Designing a minibinder against a Nocardia DUF4254 domain-containing protein

Target sequence: MPDLDDLLAGLTPKERAAVDVLDAQRLELERNRMGPSAAATLTAPIHGVFARLRMWDRLVRDMADHWAACDRYLVHEYLNMLAVRDGIEQNIERMPPRLRGKVENVVGELDGRFREMTEDDGGAELSRYSKKVAAGADLSWWWTRKPKVLPNGW

Starting binder sequence: MTVKDVIELFRYYLEDNDDDDDDFSISFEFFKILREIKFFFPNKKEFIDIIKKFLDYIEKEEDEEFAKILKHRDKIEDFVDYISYDYDDD

The two are predicted to dock like this:
Amino acid sequence: MPDLDDLLAGLTPKERAAVDVLDAQRLELERNRMGPSAAATLTAPIHGVFARLRMWDRLVRDMADHWAACDRYLVHEYLNMLAVRDGIEQNIERMPPRLRGKVENVVGELDGRFREMTEDDGGAELSRYSKKVAAGADLSWWWTRKPKVLPNGW
Amino acid sequence: MTVKDVIELFRYYLEDNDDDDDDFSISFEFFKILREIKFFFPNKKEFIDIIKKFLDYIEKEEDEEFAKILKHRDKIEDFVDYISYDYDDD
């Protein structure tokens, strides 16, 4: 299992500044869709760079643990995490090379575990719950994969 | 975050969602906004209370704009209860 705390602790000041730039841009976008009261209280993005990485890591850990802590709405949680993975890819595309390489190594390991616990059905299962998948949009590879074992509460 | 803020976030979701299929439109995006609201409430009781106040308000107003949300009130309340399991409060 990769360790996101080690990744964070190992960033140079320049790499940390690059993360802060991405987070500041995300925060502005999130604030713009809120009323003034909520925007004023939001001091960090909900979907910051490391917030998204921790969400993807959590999905992988939940799948590895056979969804032990979860018994309902798992298909919706799963779909949410696929959208989080889209956001991670967007962040990676905007990272300077050294930061990108460090993040890609961690994400690549998480993706490998995700692949081991899922199977490619061309999006057939997820299309039952998502019009985006059903429409056959140009989607990243994770959108065509379902868990090998569908948990109770799917 | 106030009930008014919650109303605006759900209104934003409704305007951004073009889907007319009610079962399809209760999608991961809908549950995504609930998790975003949760972010503003470090206290379990406050999070549950704000969602209940929101749902009671839109139900009382009988606004067609929120009919889609009200159709799924039981699922929303159940999901809110489910995602509240990871609060530290006892």

All structures and binding effects described here come from computed models of the complex, not from measurements.

Trial 1. The first swap was F to W at position 31, in binder helix 2, where F31 lay against target Y73 and H76. It was predicted to be neutral, and the starting design remained the parent sequence. W31 kept H76 and made a backbone hydrogen bond with target N80, but left Y73, as did binder D78 and F79. The larger ring apparently traded contacts without adding much.

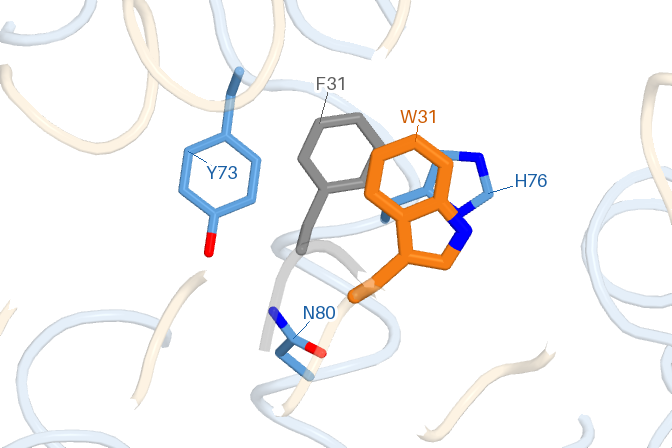
F to W at position 31 with target Y73, H76 and N80; in the close-ups, old side chains are gray, new ones orange and target residues blue. Throughout, dashed lines are the polar contacts of just the one model drawn; the description keeps to bonds found in a majority of the models.

Trial 2. Helix 2 received F to L at position 24, K to A at 32 and F to H at 40. F24 had no steady partner, K32 grazed target H47 and N80, and F40 rested on target M34 and L42. The variant was expected to be a weaker binder, and no reliable complex emerged. A polar histidine may suit that hydrophobic patch poorly, though any of the swaps could have been responsible.

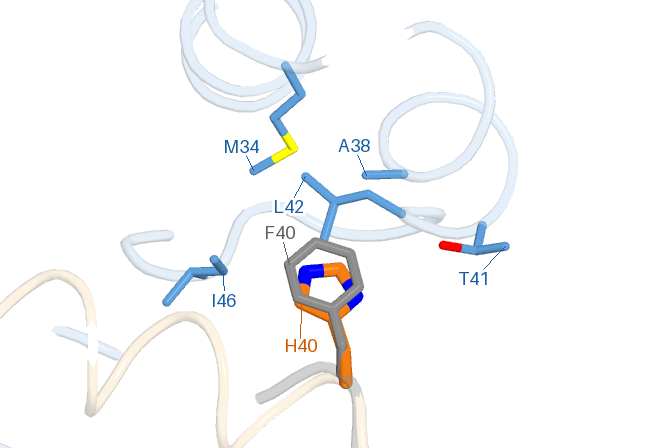
F to H at position 40, with target M34, A38 and L42.

Trial 3. This trial combined F to K at position 28, R to D at 35 and Y to F at 82. F28 had covered target H76, L79 and N80, R35 had formed a salt bridge with target E77, and Y82, in helix 4, had touched target C70 and Y73. Predicted affinity fell, leaving the binder's placement uncertain. Losing the ring at 28 or putting an acid near E77 could each explain it.

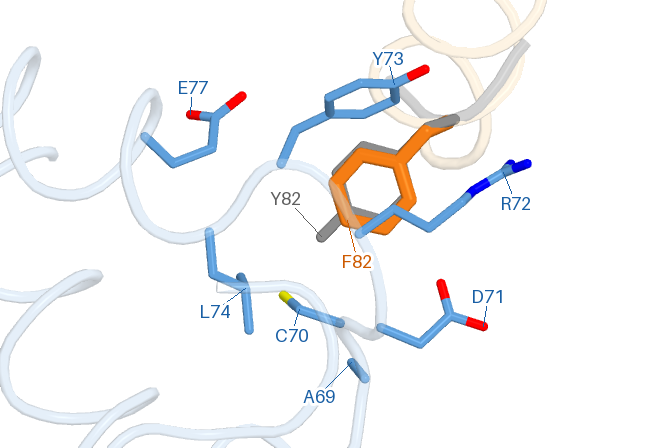
Y to F at position 82, with target C70, Y73 and E77.

Trial 4. K to S at position 32 was paired with F to E at 40, replacing the light touch on target H47 and N80 and the ring on target M34 and L42. The pair was predicted to be deleterious, with no dependable binding mode. Burying a carboxylate against hydrophobic side chains is costly, making E40 the likelier cause.

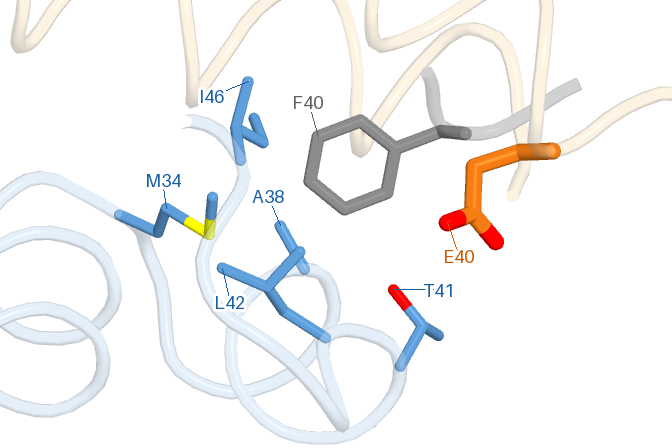
F to E at position 40, with target M34, L42 and I46.

Trial 5. The swaps were D to E at position 19, a loop residue that brushed target K131, and F to Y at 40, on target M34 and L42. They were predicted to impair binding, and the complex became uncertain. Tyrosine's hydroxyl may be hard to accommodate there, but its effect was not separated from that of E19.

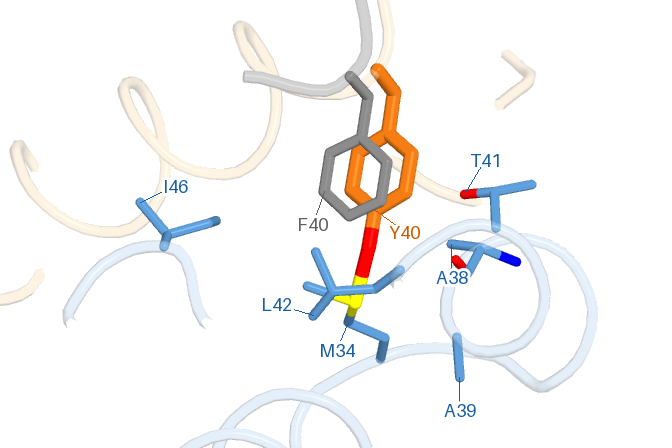
F to Y at position 40, with target M34, A38 and L42.

Trial 6. F to Y at position 40 came with F to K at 31, changing the rings on target M34 and L42 and on target Y73 and H76. Predicted affinity dropped, and the model found no convincing fit. Since tryptophan had been tolerated at 31, the loss of an aromatic side chain there may have contributed.

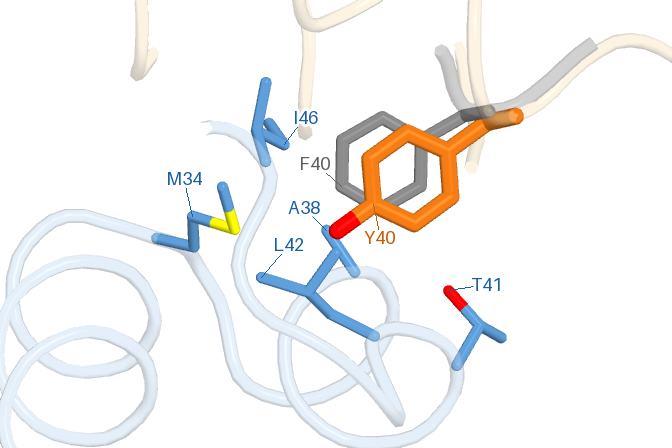
F to Y at position 40, with target M34, T41 and L42.

Trial 7. The only swap was M to I at position 1, where the binder's first residue just reached target A38. It was predicted to be deleterious, again without a reliable complex. So marginal a contact does not explain this. The starting interface may have been easy to upset, which argues for caution in interpreting the earlier trials.

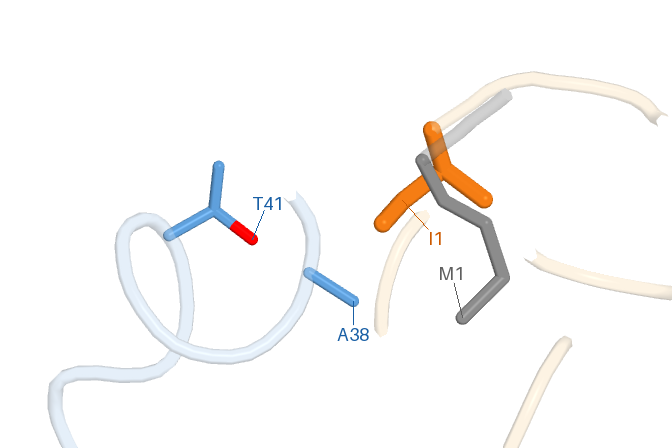
M to I at position 1, with target A38 and T41.

Trial 8. F to D at position 24 replaced a helix 2 ring that had no steady target contact. The variant was expected to be a much stronger binder and became the parent sequence. D24 had no steady partner either, but the interface shifted: binder F31, F79 and Y82 gained contacts with target E77, H76 and L74, respectively, while binder D78 lost its salt bridge to target R72. The effect was probably indirect, perhaps from removing an unused hydrophobic group or from placing an acid near the start of a helix, which is often stabilizing.

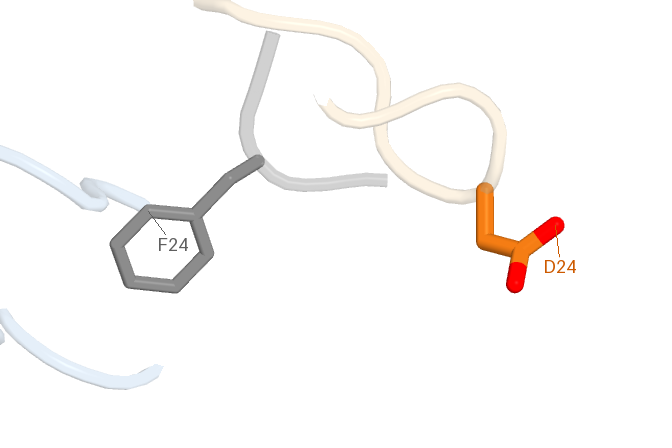
F to D at position 24, with no target residue close enough to be drawn.

Trial 9. D to A at position 20 removed a loop acid that lightly touched target K131. Predicted affinity fell, so the swap was dropped. A20 had no steady contact, and binder D5 lost a hydrogen bond to target S37. A weaker attraction to K131 or a change in loop shape may have been involved.

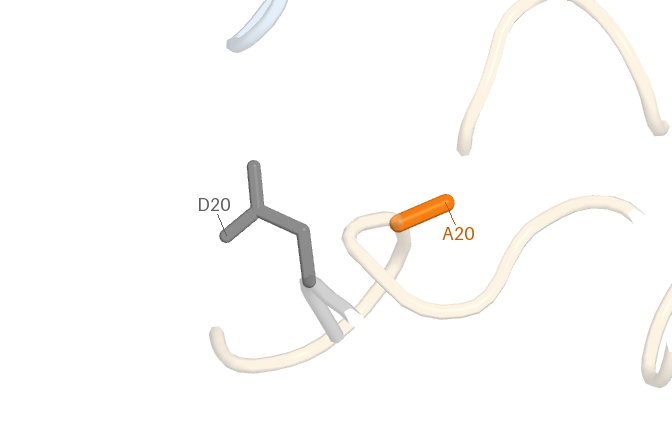
D to A at position 20, with no target residue close enough to be drawn.

Trial 10. F to L at position 40 was tested alone, at a ring that now sat against target M34, A38 and L42. It was predicted to impair binding severely, and the binder no longer had a well-defined placement. Leucine is also hydrophobic, so the patch seems to need the size and flat shape of phenylalanine as well.

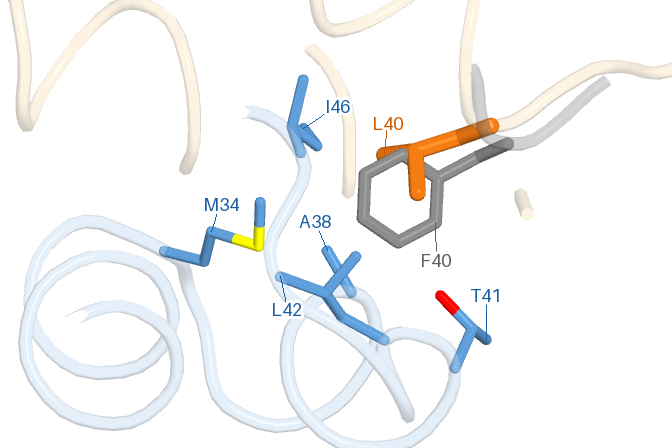
F to L at position 40, with target M34, A38 and L42.

Trial 11. D to G at position 20 and D to S at 22 changed loop residues touching target K131, while F to M at 40 changed the contact with target M34, A38 and L42. The result was expected to be a far weaker binder, with no trustworthy complex. Flexible methionine may be a poor substitute for the ring, although the loop also lost charge.

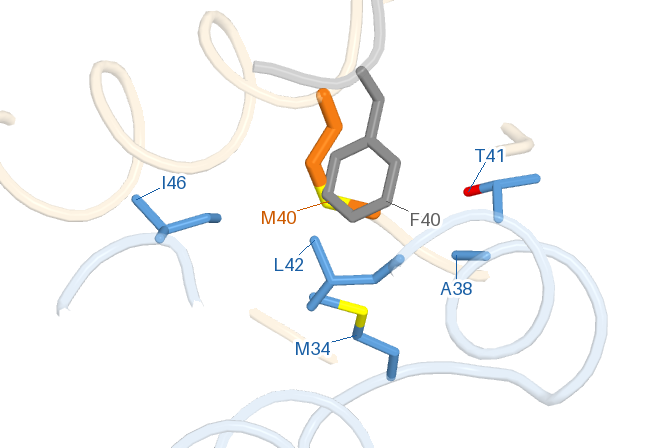
F to M at position 40, with target M34, A38 and L42.

Trial 12. This trial made L to A at position 9, F to A at 40 and Y to K at 82. L9, in helix 1, had leaned on target R33, F40 on target M34, A38 and L42, and Y82 on target R72, Y73 and L74. Predicted affinity fell sharply, and no clear binding mode remained. Packing surface was probably lost on several helices at once, so no single swap could be blamed.

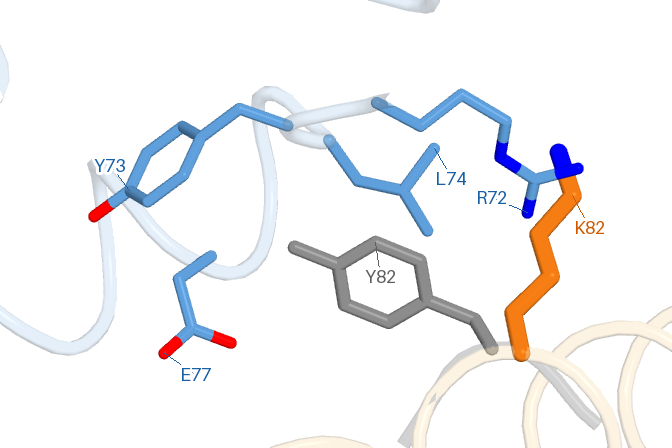
Y to K at position 82, with target R72, Y73 and L74.

Trial 13. R to N at position 35 replaced the salt-bridge partner of target E77, and D to R at 89 changed a helix 4 residue with no steady contact. Together they were predicted to improve binding greatly, and both entered the parent sequence. N35 only grazed target N80. R89 hydrogen-bonded to the backbone of target A69, despite lying near the like charge of target R58. Binder Y13, D24 and S25 also gained contacts with target R33, Y129 and the K131 backbone, respectively. This wider interface may explain the gain, which could not be assigned to either swap.

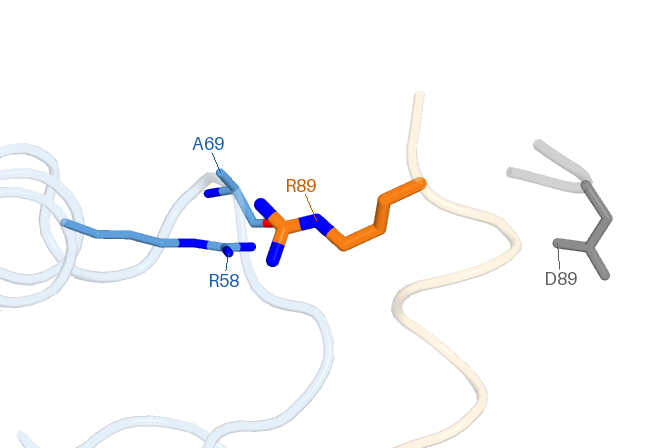
D to R at position 89, with target R58 and A69.

Trial 14. The swaps were D to G at position 20, S to D at 25 and S to A at 27. D20 had by then formed a salt bridge with target K131, S25 hydrogen-bonded to that residue's backbone, and S27 skimmed target H76. The set was predicted to be beneficial and was carried forward. G20 and A27 made no steady contacts, but D25 kept the backbone bond, added a hydrogen bond to target S130 and nestled against S130, K131 and K132. Binder D78 and R89 formed salt bridges with target R72 and D62, while binder Y13 lost its bond to target R33. An acid plausibly suits this lysine-rich stretch, though D25 was not tested alone.

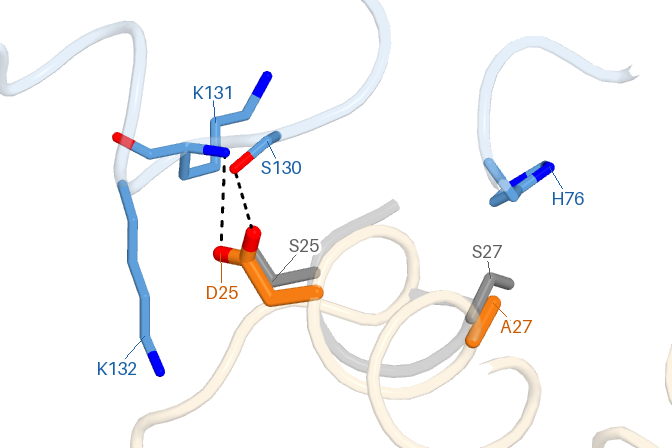
S to D at position 25 and S to A at 27, with target H76, S130, K131 and K132.

Trial 15. F to L at position 39 altered a helix 2 ring spanning target L42 and I46. Predicted affinity declined, and the parent sequence was kept. L39 reached only I46, neighboring binder F40 also lost L42, and the salt bridges to target R72 and D62 disappeared. The smaller side chain seemed to loosen the fit well beyond its own site.

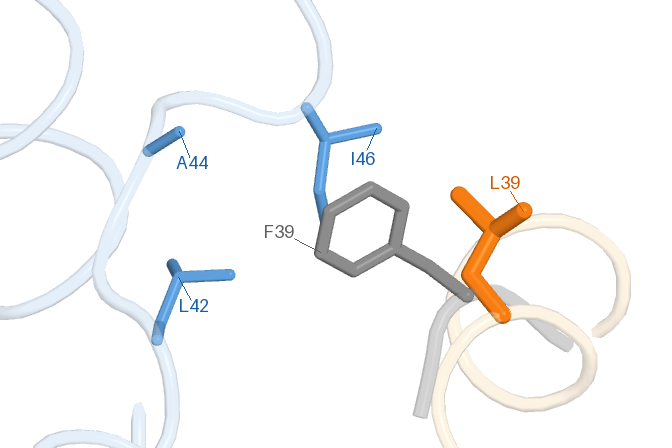
F to L at position 39, with target L42, A44 and I46.

Trial 16. D to E at position 19, now without a steady partner, accompanied F to M at 40, the ring on target M34, A38 and L42. The pair was predicted to be strongly deleterious, and the complex could not be modeled with confidence. Given the result with leucine alone, losing F40 was the more likely cause.

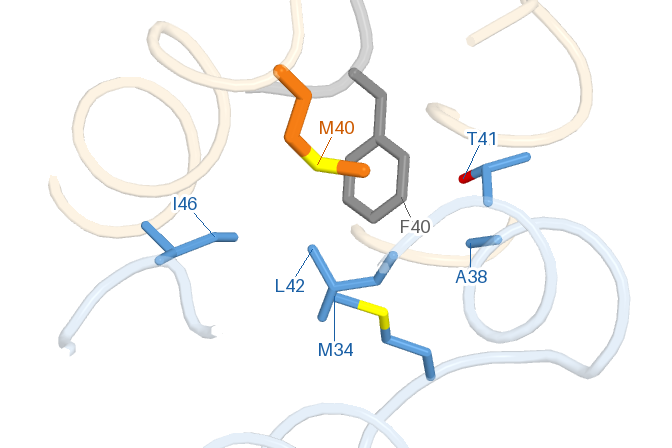
F to M at position 40, with target M34, A38 and L42.

Trial 17. Y to R at position 85 changed a helix 4 residue with no steady target contact. The variant was expected to be a much weaker binder and was set aside. R85 hydrogen-bonded to the backbone of target R72, but binder D25 lost its bond to target S130 and binder R89 its salt bridge to target D62. Extra positive charge near R72 may have displaced the binder, although the contacts only partly explain so large an effect.

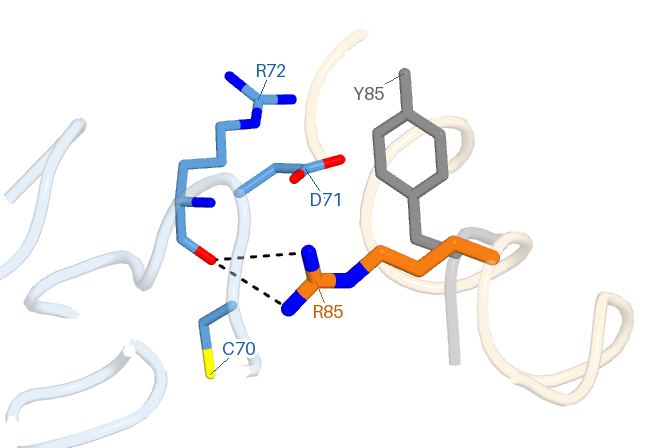
Y to R at position 85, with target C70, D71 and R72.

The best design was that of trial 14, carrying G20, D24, D25, A27, N35 and R89. It had a confidently modeled interface and was expected to be a far stronger binder than the starting design.

Final binder sequence: MTVKDVIELFRYYLEDNDDGDDDDDIAFEFFKILNEIKFFFPNKKEFIDIIKKFLDYIEKEEDEEFAKILKHRDKIEDFVDYISYDYDRD

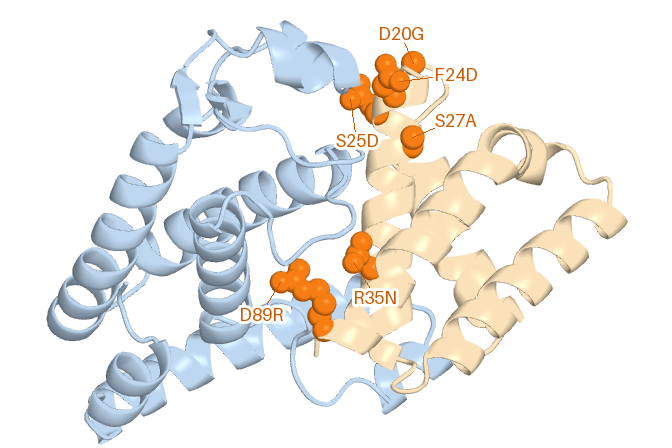
The final complex, with the target pale blue, the binder pale orange and side chains that differ from the start shown as orange spheres.

The predictions favor an aromatic core on binder helices 2 and 4. F39 and F40 cover the hydrophobic patch formed by target M34, A38, L42 and I46. Leucine alone at either position lowered predicted affinity, as did every variant lacking F40. Binder F28, F31, F79 and Y82 cover the target surface between R72 and N80, and tryptophan was tolerated at 31.

Around that core, the models favor acids facing the target's basic residues: binder D22 and D25 by target K131, E36 by R33, D78 by R72, and D86 and D90 by R58. Binder R89 supplies the opposite pairing with target D62. Aspartate was strongly preferred to phenylalanine at binder position 24, while N35 and R89 were supported only as a pair. The predictions argue against replacing F39 or F40, exchanging core aromatics for lysine, and placing arginine at binder position 85.